The target is a YCII-related domain-containing protein from Actinomycetes.

Target sequence: MFIVLLKYSAPLEQIDYALPDHRAWVEKQYERGLFLASGRQVPRVGGVIITRPMPRGKLEALLATDPWAEQKLVKYEICEFEATRTAPELMKLNEAVLQG

Starting nanobody, numbered sequentially along the chain: QVQLQESGGGLVQPGGSLRLSCAASGFTVGSSLMSWVRQAPGEGREWVSTIEPNTPTTYYADSVEGRFTIARDNVKNTLYLLMDSLKSDDTAVYYCARIPGKDPPFLIFYWGQGTQVTVSS

Here is the predicted structure of the unmutated complex.
Amino acid sequence: MFIVLLKYSAPLEQIDYALPDHRAWVEKQYERGLFLASGRQVPRVGGVIITRPMPRGKLEALLATDPWAEQKLVKYEICEFEATRTAPELMKLNEAVLQG
Amino acid sequence: QVQLQESGGGLVQPGGSLRLSCAASGFTVGSSLMSWVRQAPGEGREWVSTIEPNTPTTYYADSVEGRFTIARDNVKNTLYLLMDSLKSDDTAVYYCARIPGKDPPFLIFYWGQGTQVTVSS
């Protein structure tokens, strides 16, 4: 699984102007089953995306198509982890259970 | 300076084939994560295909899998997209993209200027 940190590198006015396009892009990734959760950081300095397991290279290529990436409004940092413990309602994400 | 130049686009009939090329300079294609991305008129950019650095591992969007093949030539430092069984929905500007393999903590994306592919009868 991945945690993707988006750090704003432009004024909030520019971030907000492109936000509808960014949200449409995010929704497509939910429809494809790739994103699990996402939201705004507190304080508002960026965003967070939590993804399903996938090849790292695929994730990096997908992020390149984010409208915020196209307009150079944010920077991305990626943390990969193996979800070996989960809440019961998230058990299908538990990689220790899935591996058997 | 990192530079990417796409070529090989054109007008083609449905069912036809094209080979797109992306000539790279300022870096080694074989050691970078390389991708093709496309943008149809009035649409956002759509990921098409990716090839990993240093391996033959490739990934494809569902909409093109089985029809498109991404490849690279390390001697010519060139990325290719072989497109078969083209459909009108494949009409778009196609961009070559590079993501450097290692520099933390932030991803940096490099793009070419694009090449137009038009599929119409």
């Amino acid at each position: 699984m991945f945690i993707v940190l988006l750090k704003y590198s432009a004024p909030l006015e520019q971030i907000d102007y492109a936000l509808p396009d960014h949200r449409a892009w995010v929704e497509k990734q939910y429809e494809r089953g790739l994103f699990l959760a996402s939201g705004r950081q507190v304080p508002r300095v960026g965003g967070v995306i939590i993804t399903r397991p996938m090849p790292r290279g695929k994730l990096e290529a997908l992020l390149a198509t984010d409208p915020w990436a196209e307009q150079k409004l944010v920077k991305y940092e990626i943390c990969e982890f193996e979800a070996t413990r989960t809440a019961p309602e998230l058990m299908k994400l538990n990689e220790a259970v899935l591996q058997g | 300076q990192v530079q990417l130049q796409e070529s090989g686009g054109g007008l083609v009939q449905p069912g036809g084939s094209l080979r797109l090329s992306c000539a790279a300079s300022g870096f080694t294609v074989g050691s970078s994560l390389m991708s093709w991305v496309r943008q149809a008129p009035g649409e956002g950019r759509e990921w098409v295909s990716t090839i990993e650095p240093n391996t033959p591992t490739t990934y494809y969007a569902d909409s093109v899998e089985g029809r498109f093949t991404i490849a690279r030539d390390n001697v010519k430092n060139t990325l290719y997209l072989l497109m078969d069984s083209l459909k009108s929905d494949d009409t778009a500007v196609y961009y070559c993209a590079r993501i450097p393999g290692k520099d933390p903590p932030f991803l940096i994306f490099y793009w070419g200027q694009g090449t137009q592919v038009t599929v119409s009868s």

All structures and binding outcomes here are computed predictions, not measurements.

Is the E52Y/L107A variant worth pursuing for binding?

No, it is predicted to bind far worse, so the starting design remains the parent, the best design so far. The binder's Leu107, in CDR3, lies against target Glu60, Tyr76 and Ile78 and shares a backbone hydrogen bond with Tyr76, while Glu52 in CDR2 only grazes the target. The variant cannot be placed reliably. Losing leucine's hydrophobic bulk is a likely cause, though this step does not separate the mutations.

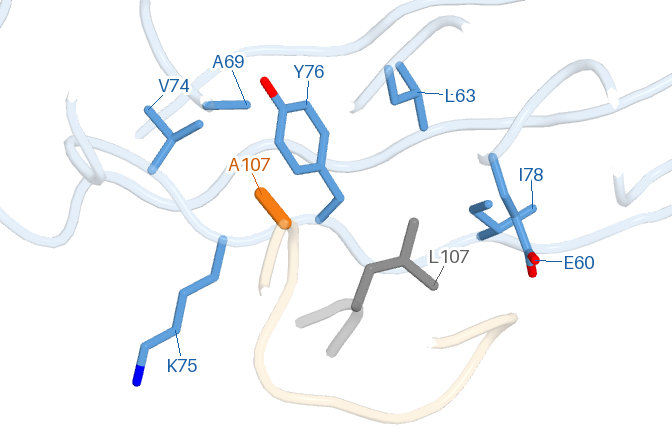
L107A laid onto the parent's pose, with the old side chain gray, the new one orange and target residues, including Glu60, Tyr76 and Ile78, blue. Dashes in these pictures mark polar contacts in a single prediction; a bond that most other predictions lack is treated as absent in the text.

What's L107I/F109Y likely to do to binding?

Likely diminish it sharply, and the parent stays. In CDR3, Phe109 nestles among target Leu63, Ala64, Ala69 and Tyr76, next to the surface covered by the binder's Leu107. The variant has no dependable binding position. Tyrosine brings a hydroxyl to a mostly nonpolar patch and isoleucine branches closer to the backbone than leucine, so either could spoil the fit.

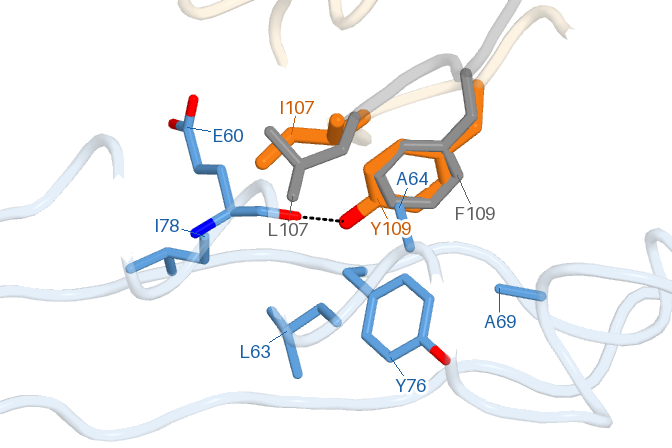
L107I/F109Y with target Glu60, Leu63, Ala64, Ala69, Tyr76 and Ile78.

Does K102R/P104R raise, lower or preserve binding to the target?

It raises predicted binding greatly, and this variant becomes the parent. Neither CDR3 position had a lasting contact before. Now Arg102 forms a salt bridge with target Glu60 and rests against target Arg56 despite their like charges, something arginine's flat guanidinium group can permit. The binder's Tyr59 and Ile99 also gain contact with target Gly57 and Ala61, respectively. Binder Arg104 finds no regular partner, which points to Arg102 without isolating it.

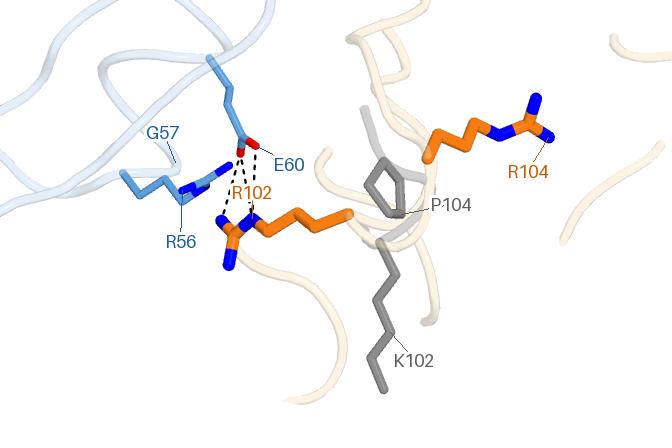
K102R/P104R with target Arg56, Gly57 and Glu60.

If the binder carried S35G/F109Y, would its binding to the target get stronger?

No, it is expected to weaken severely, and both mutations are dropped. Ser35 in CDR1 only brushes target Ala61, whereas the binder's Phe109 covers the nonpolar patch around target Leu63. Once again a variant containing F109Y fails to settle on the target. That casts suspicion on the hydroxyl, although glycine could also loosen the nanobody's fold.

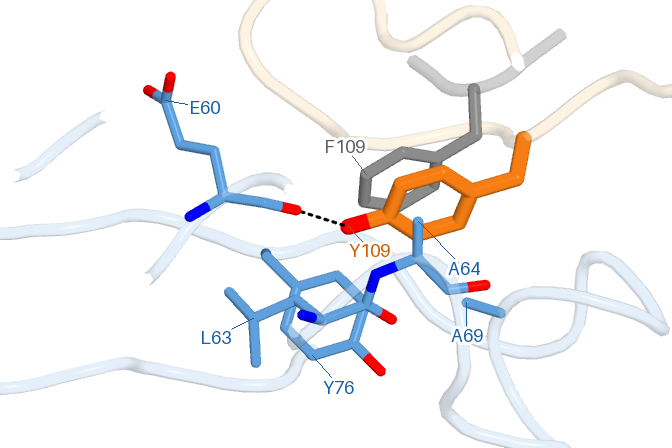
F109Y with target Leu63, Ala64, Ala69 and Tyr76.

Does the R102T/F106Y variant outperform the parent in binding the target?

No, it is predicted to underperform, and the parent is kept. In CDR3, Thr102 gives up the salt bridge to target Glu60 and scarcely reaches target Arg56, while Tyr106 leans on target Lys75 just as phenylalanine did. Contacts of the binder's Leu33 and Tyr59 also thin out. The missing charge pair seems the likelier cause.

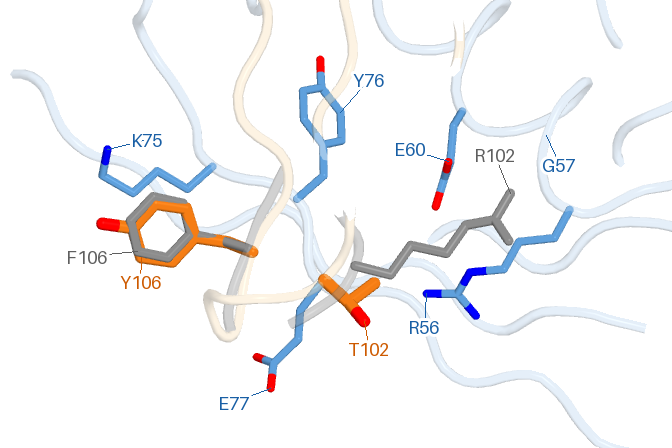
R102T/F106Y with target residues including Arg56, Glu60 and Lys75.

Would the E52R/F109I variant outcompete the parent for the target?

No, it is predicted to lose by a wide margin and is set aside. The binder's Glu52 only skims target Gly57, but its Phe109 is central to the interface, and without them no convincing complex emerges. Isoleucine may be unable to cover the same surface as a flat ring, and the charge reversal in CDR2 may add to the harm.

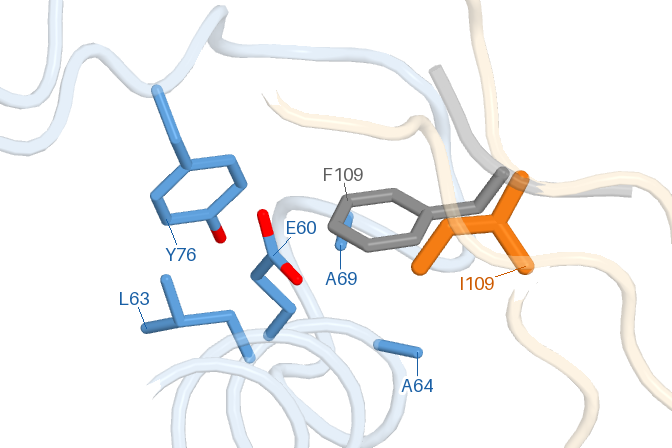
F109I laid onto the parent's pose, with target Leu63, Ala64, Ala69 and Tyr76.

Is Y59S/P105E worth pursuing for binding?

No, its modelled binding is much worse, so the parent stands. Tyr59 in CDR2 spreads over target Pro55, Gly57 and Lys58, and the small serine holds none of them. Position 105 in CDR3 stays marginal, lightly touching target Tyr76. Losing the ring plausibly matters, though the new glutamate might also be repelled by target Glu77.

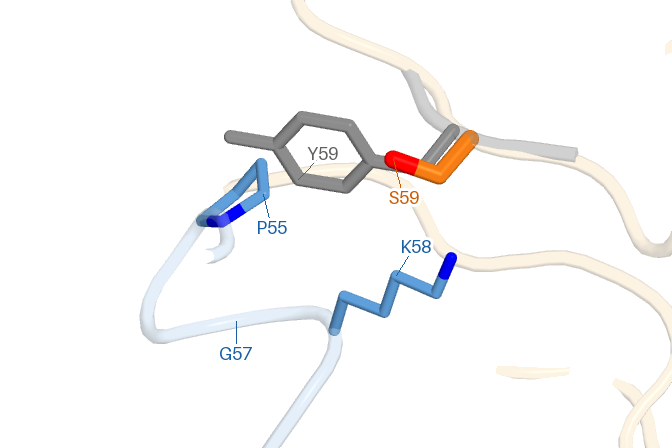
Y59S with target Pro55, Gly57 and Lys58.

What's F109L likely to do to binding?

Likely diminish it drastically, so the binder keeps Phe109. With leucine in place of the ring that meets target Leu63, Ala64, Ala69 and Tyr76, the nanobody's placement becomes uncertain. This step changes a single residue, so the loss belongs to this position. Hydrophobicity alone appears insufficient, and the patch seems to prefer phenylalanine's shape.

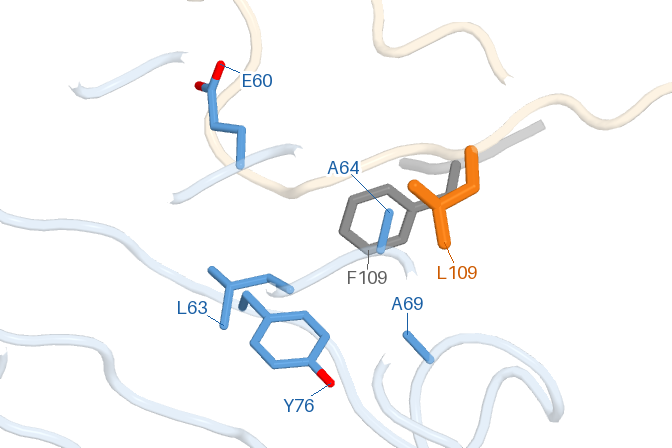
F109L with target Leu63, Ala64, Ala69 and Tyr76.

Does R102D/F109V raise, lower or preserve binding?

It lowers predicted binding and is not kept. The binder's Asp102 loses touch with target Arg56 and Glu60, and now carries the same charge as the latter. Its Val109 reaches only Ala64 of the target's nonpolar patch. Elsewhere in CDR3, Phe106 leaves target Lys75, while Pro105 gains contact with target Glu77 and the backbone of Ile78. The contacts do not clearly explain why this pair costs less than F109L alone.

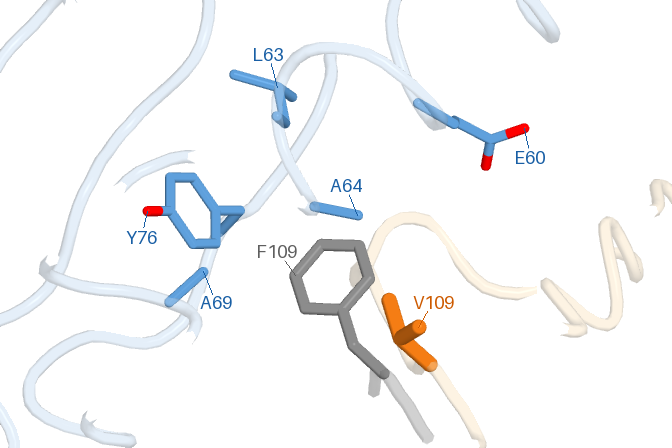
F109V with target Leu63, Ala64, Ala69 and Tyr76.

If the binder carried I99H/R102W, would it hold the target more strongly?

No, computed binding weakens instead, and the parent is unchanged. In CDR3, His99 keeps isoleucine's contacts with target Glu60 and Ala61, adds Gly57 and hydrogen bonds to Glu60. Trp102, in the same loop, still lies against target Arg56 but cannot form a salt bridge. The binder's Leu33, Val37 and Thr50 lose contacts too, and the new hydrogen bond apparently does not make up the difference.

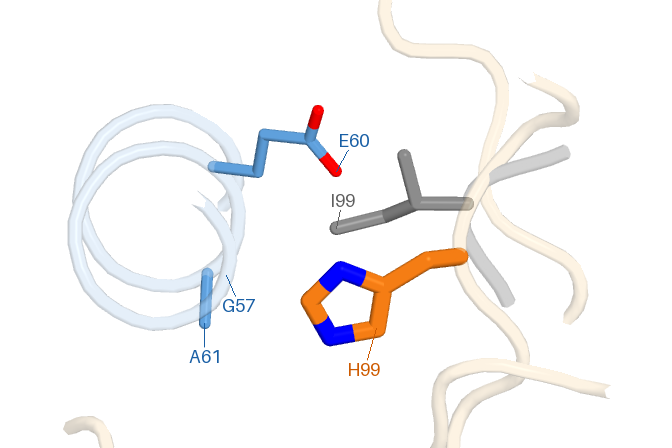
I99H with target Gly57, Glu60 and Ala61.

Is it fair to say that L33T outperforms the parent in binding?

No, it falls far short in the prediction and is discarded. Leu33 in CDR1 sits against target Gly57 and Glu60, which threonine hardly reaches. The binder's Thr50 also parts from target Ala61, and its Tyr59 from target Gly57. Threonine, which branches close to the backbone, is probably too short to engage this end of the target helix.

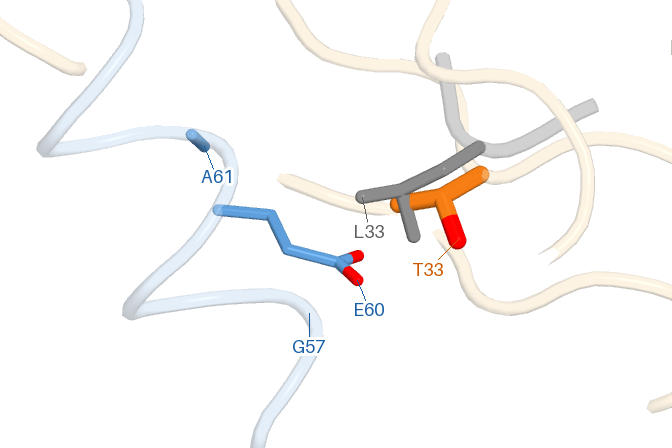
L33T with target Gly57, Glu60 and Ala61.

Would T50Y/I99L outcompete the parent for the target?

No, it is expected to lose heavily, so the parent remains. In CDR2, Tyr50 trades threonine's contact with target Ala61 for Gly57 and Lys58, hydrogen bonding to the Lys58 backbone. In CDR3, Leu99 keeps isoleucine's partners and the Gly101 backbone gains a hydrogen bond to target Glu60. However, the binder's Tyr59 comes off target Pro55 and Gly57, and its Arg102 no longer presses against Glu60. The bulky tyrosine may displace its neighbors, though leucine could share the blame.

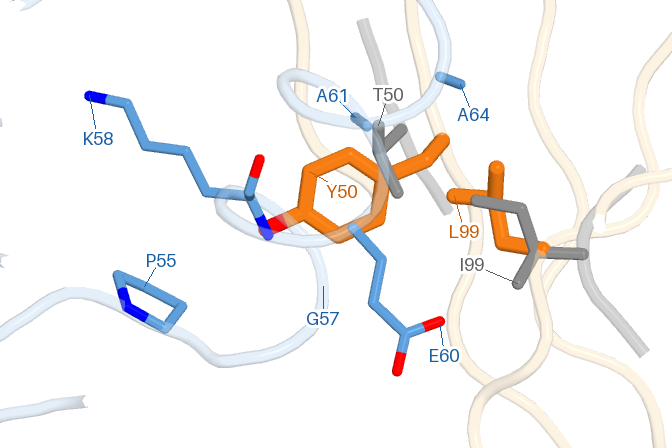
T50Y/I99L with target residues including Pro55, Gly57, Lys58, Glu60 and Ala61.

Is the F106Q variant worth pursuing?

No, it is predicted to bind worse, and Phe106 stays in CDR3. Glutamine retains the contact with target Lys75 and adds one with target Glu77, so the contacts alone do not account for the decline. A ring may simply cover the lysine's hydrocarbon stem better than a flexible polar chain does.

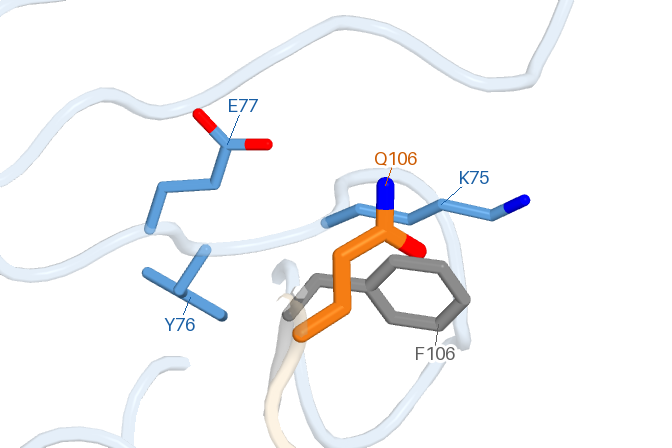
F106Q with target Lys75, Tyr76 and Glu77.

What's L33Q/R102K likely to do to binding?

Likely diminish it greatly, and neither mutation is carried forward. The parent's Leu33 and Arg102 both meet target Glu60, but the variant adopts no trustworthy arrangement on the target. Lysine keeps the positive charge, yet it made no lasting contact in the starting design. Glutamine may also fit poorly beside target Gly57, but the two effects cannot be separated.

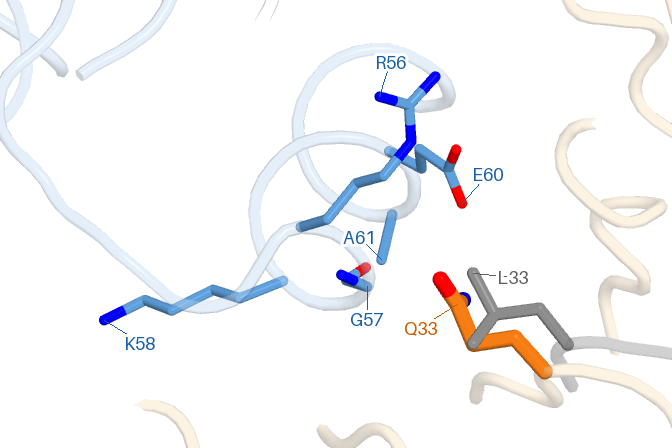
L33Q with target residues including Gly57, Glu60 and Ala61.

Does Y59P raise, lower or preserve binding to the target?

It lowers modelled binding, so the binder retains Tyr59. Proline stays against target Lys58 but lets go of Pro55 and Gly57. The binder's Glu52 picks up a hydrogen bond to the target's Gly57 backbone, which may soften the loss. As in the step containing Y59S, a smaller residue seems a poor substitute for the broad ring.

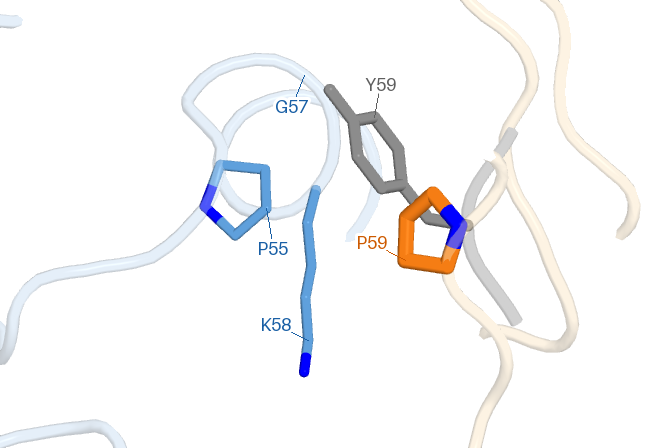
Y59P with target Pro55, Gly57 and Lys58.

If the binder carried I99V/L107R, would its binding get stronger?

No, it is predicted to become far weaker, and the parent holds. The binder's Ile99 contacts target Glu60 and Ala61, and its Leu107 tucks among target Glu60, Leu63, Tyr76 and Ile78. No reliable complex is found for the variant. A charged arginine in that largely hydrophobic site is the likelier problem, although the shorter valine may contribute.

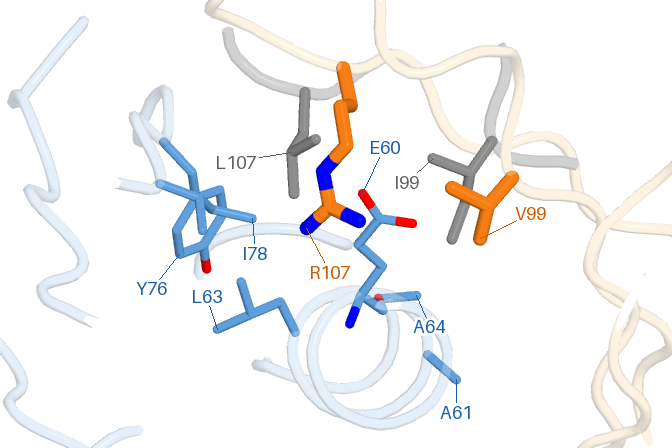
I99V/L107R with target Glu60, Ala61, Leu63, Ala64, Tyr76 and Ile78.

Does P56D/D103G outperform the parent in binding the target?

No, predicted performance is about on par, and the parent is retained. Position 56 in CDR2 and position 103 in CDR3 make no persistent contact with the target before or after, which probably explains their tolerance. The binder's Tyr59 loses its contact with target Gly57 at no evident cost.

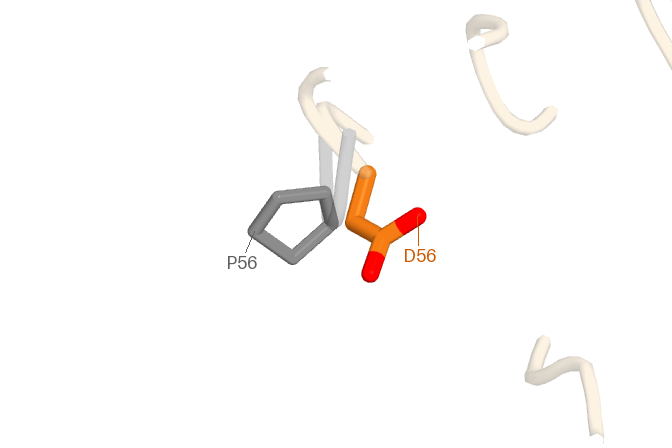
P56D in the binder, with no target residue near enough to be drawn.

Would the L33N variant outcompete the parent for the target?

Yes, plausibly it would: predicted binding improves, and the mutation is kept. Where leucine simply lay against target Gly57 and Glu60, the binder's Asn33 hydrogen bonds to the Gly57 backbone and to Glu60. In CDR2, Glu52 also gains a hydrogen bond to that backbone, Thr50 shifts from target Ala61 to Gly57, and Tyr59 leaves Gly57. Given the threonine and glutamine variants, the benefit probably comes from an amide at a suitable distance more than from polarity alone.

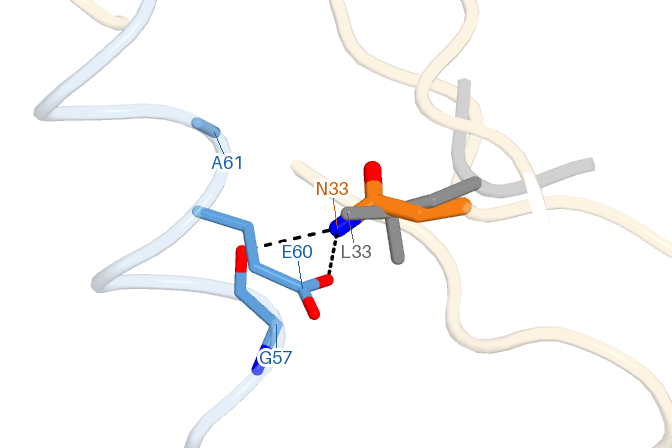
L33N with target Gly57, Glu60 and Ala61.

Which design comes out best overall?

It is the one carrying L33N/K102R/P104R. Its predicted binding is far better than that of the starting design, and its interface is modelled with moderate confidence.

Final sequence: QVQLQESGGGLVQPGGSLRLSCAASGFTVGSSNMSWVRQAPGEGREWVSTIEPNTPTTYYADSVEGRFTIARDNVKNTLYLLMDSLKSDDTAVYYCARIPGRDRPFLIFYWGQGTQVTVSS

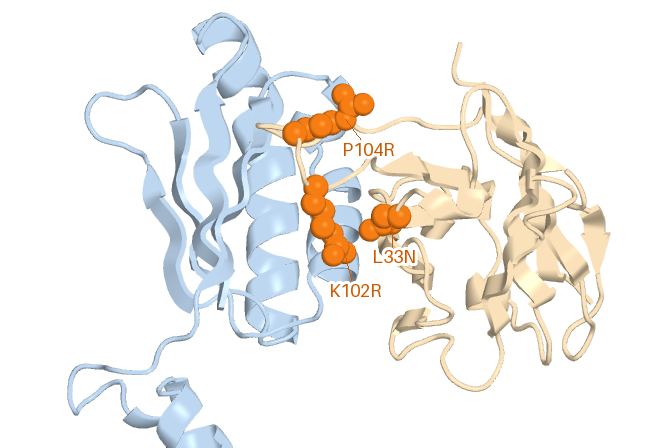
The whole final complex, with the target pale blue, the binder pale orange and the side chains changed by L33N/K102R/P104R as orange spheres.

What does this target want from a binder?

The predictions favor a closely fitted hydrophobic core in CDR3. Phe109 covers target Leu63, Ala64, Ala69 and Tyr76, while the binder's Leu107 reaches target Ile78 and pairs with the Tyr76 backbone. Around them, the binder does best with Phe106 against target Lys75, Tyr59 against target Pro55 and Ile99 against target Glu60 and Ala61. Framework residues Val37, Arg45, Trp47 and Trp111 complete the interface, with a salt bridge from Arg45 to target Glu70, though no step varies them.

Near target Gly57 and Glu60, the predictions favor well-placed polar groups: asparagine at binder position 33 and arginine at 102, the latter introduced only together with Arg104. They argue against the binder mutations F109L, F106Q, Y59P and L33T. With less certainty, since the evidence comes from paired mutations, they also discourage replacing the binder's Leu107 or Arg102, adding a hydroxyl to its Phe109, or putting a large ring in place of its Thr50.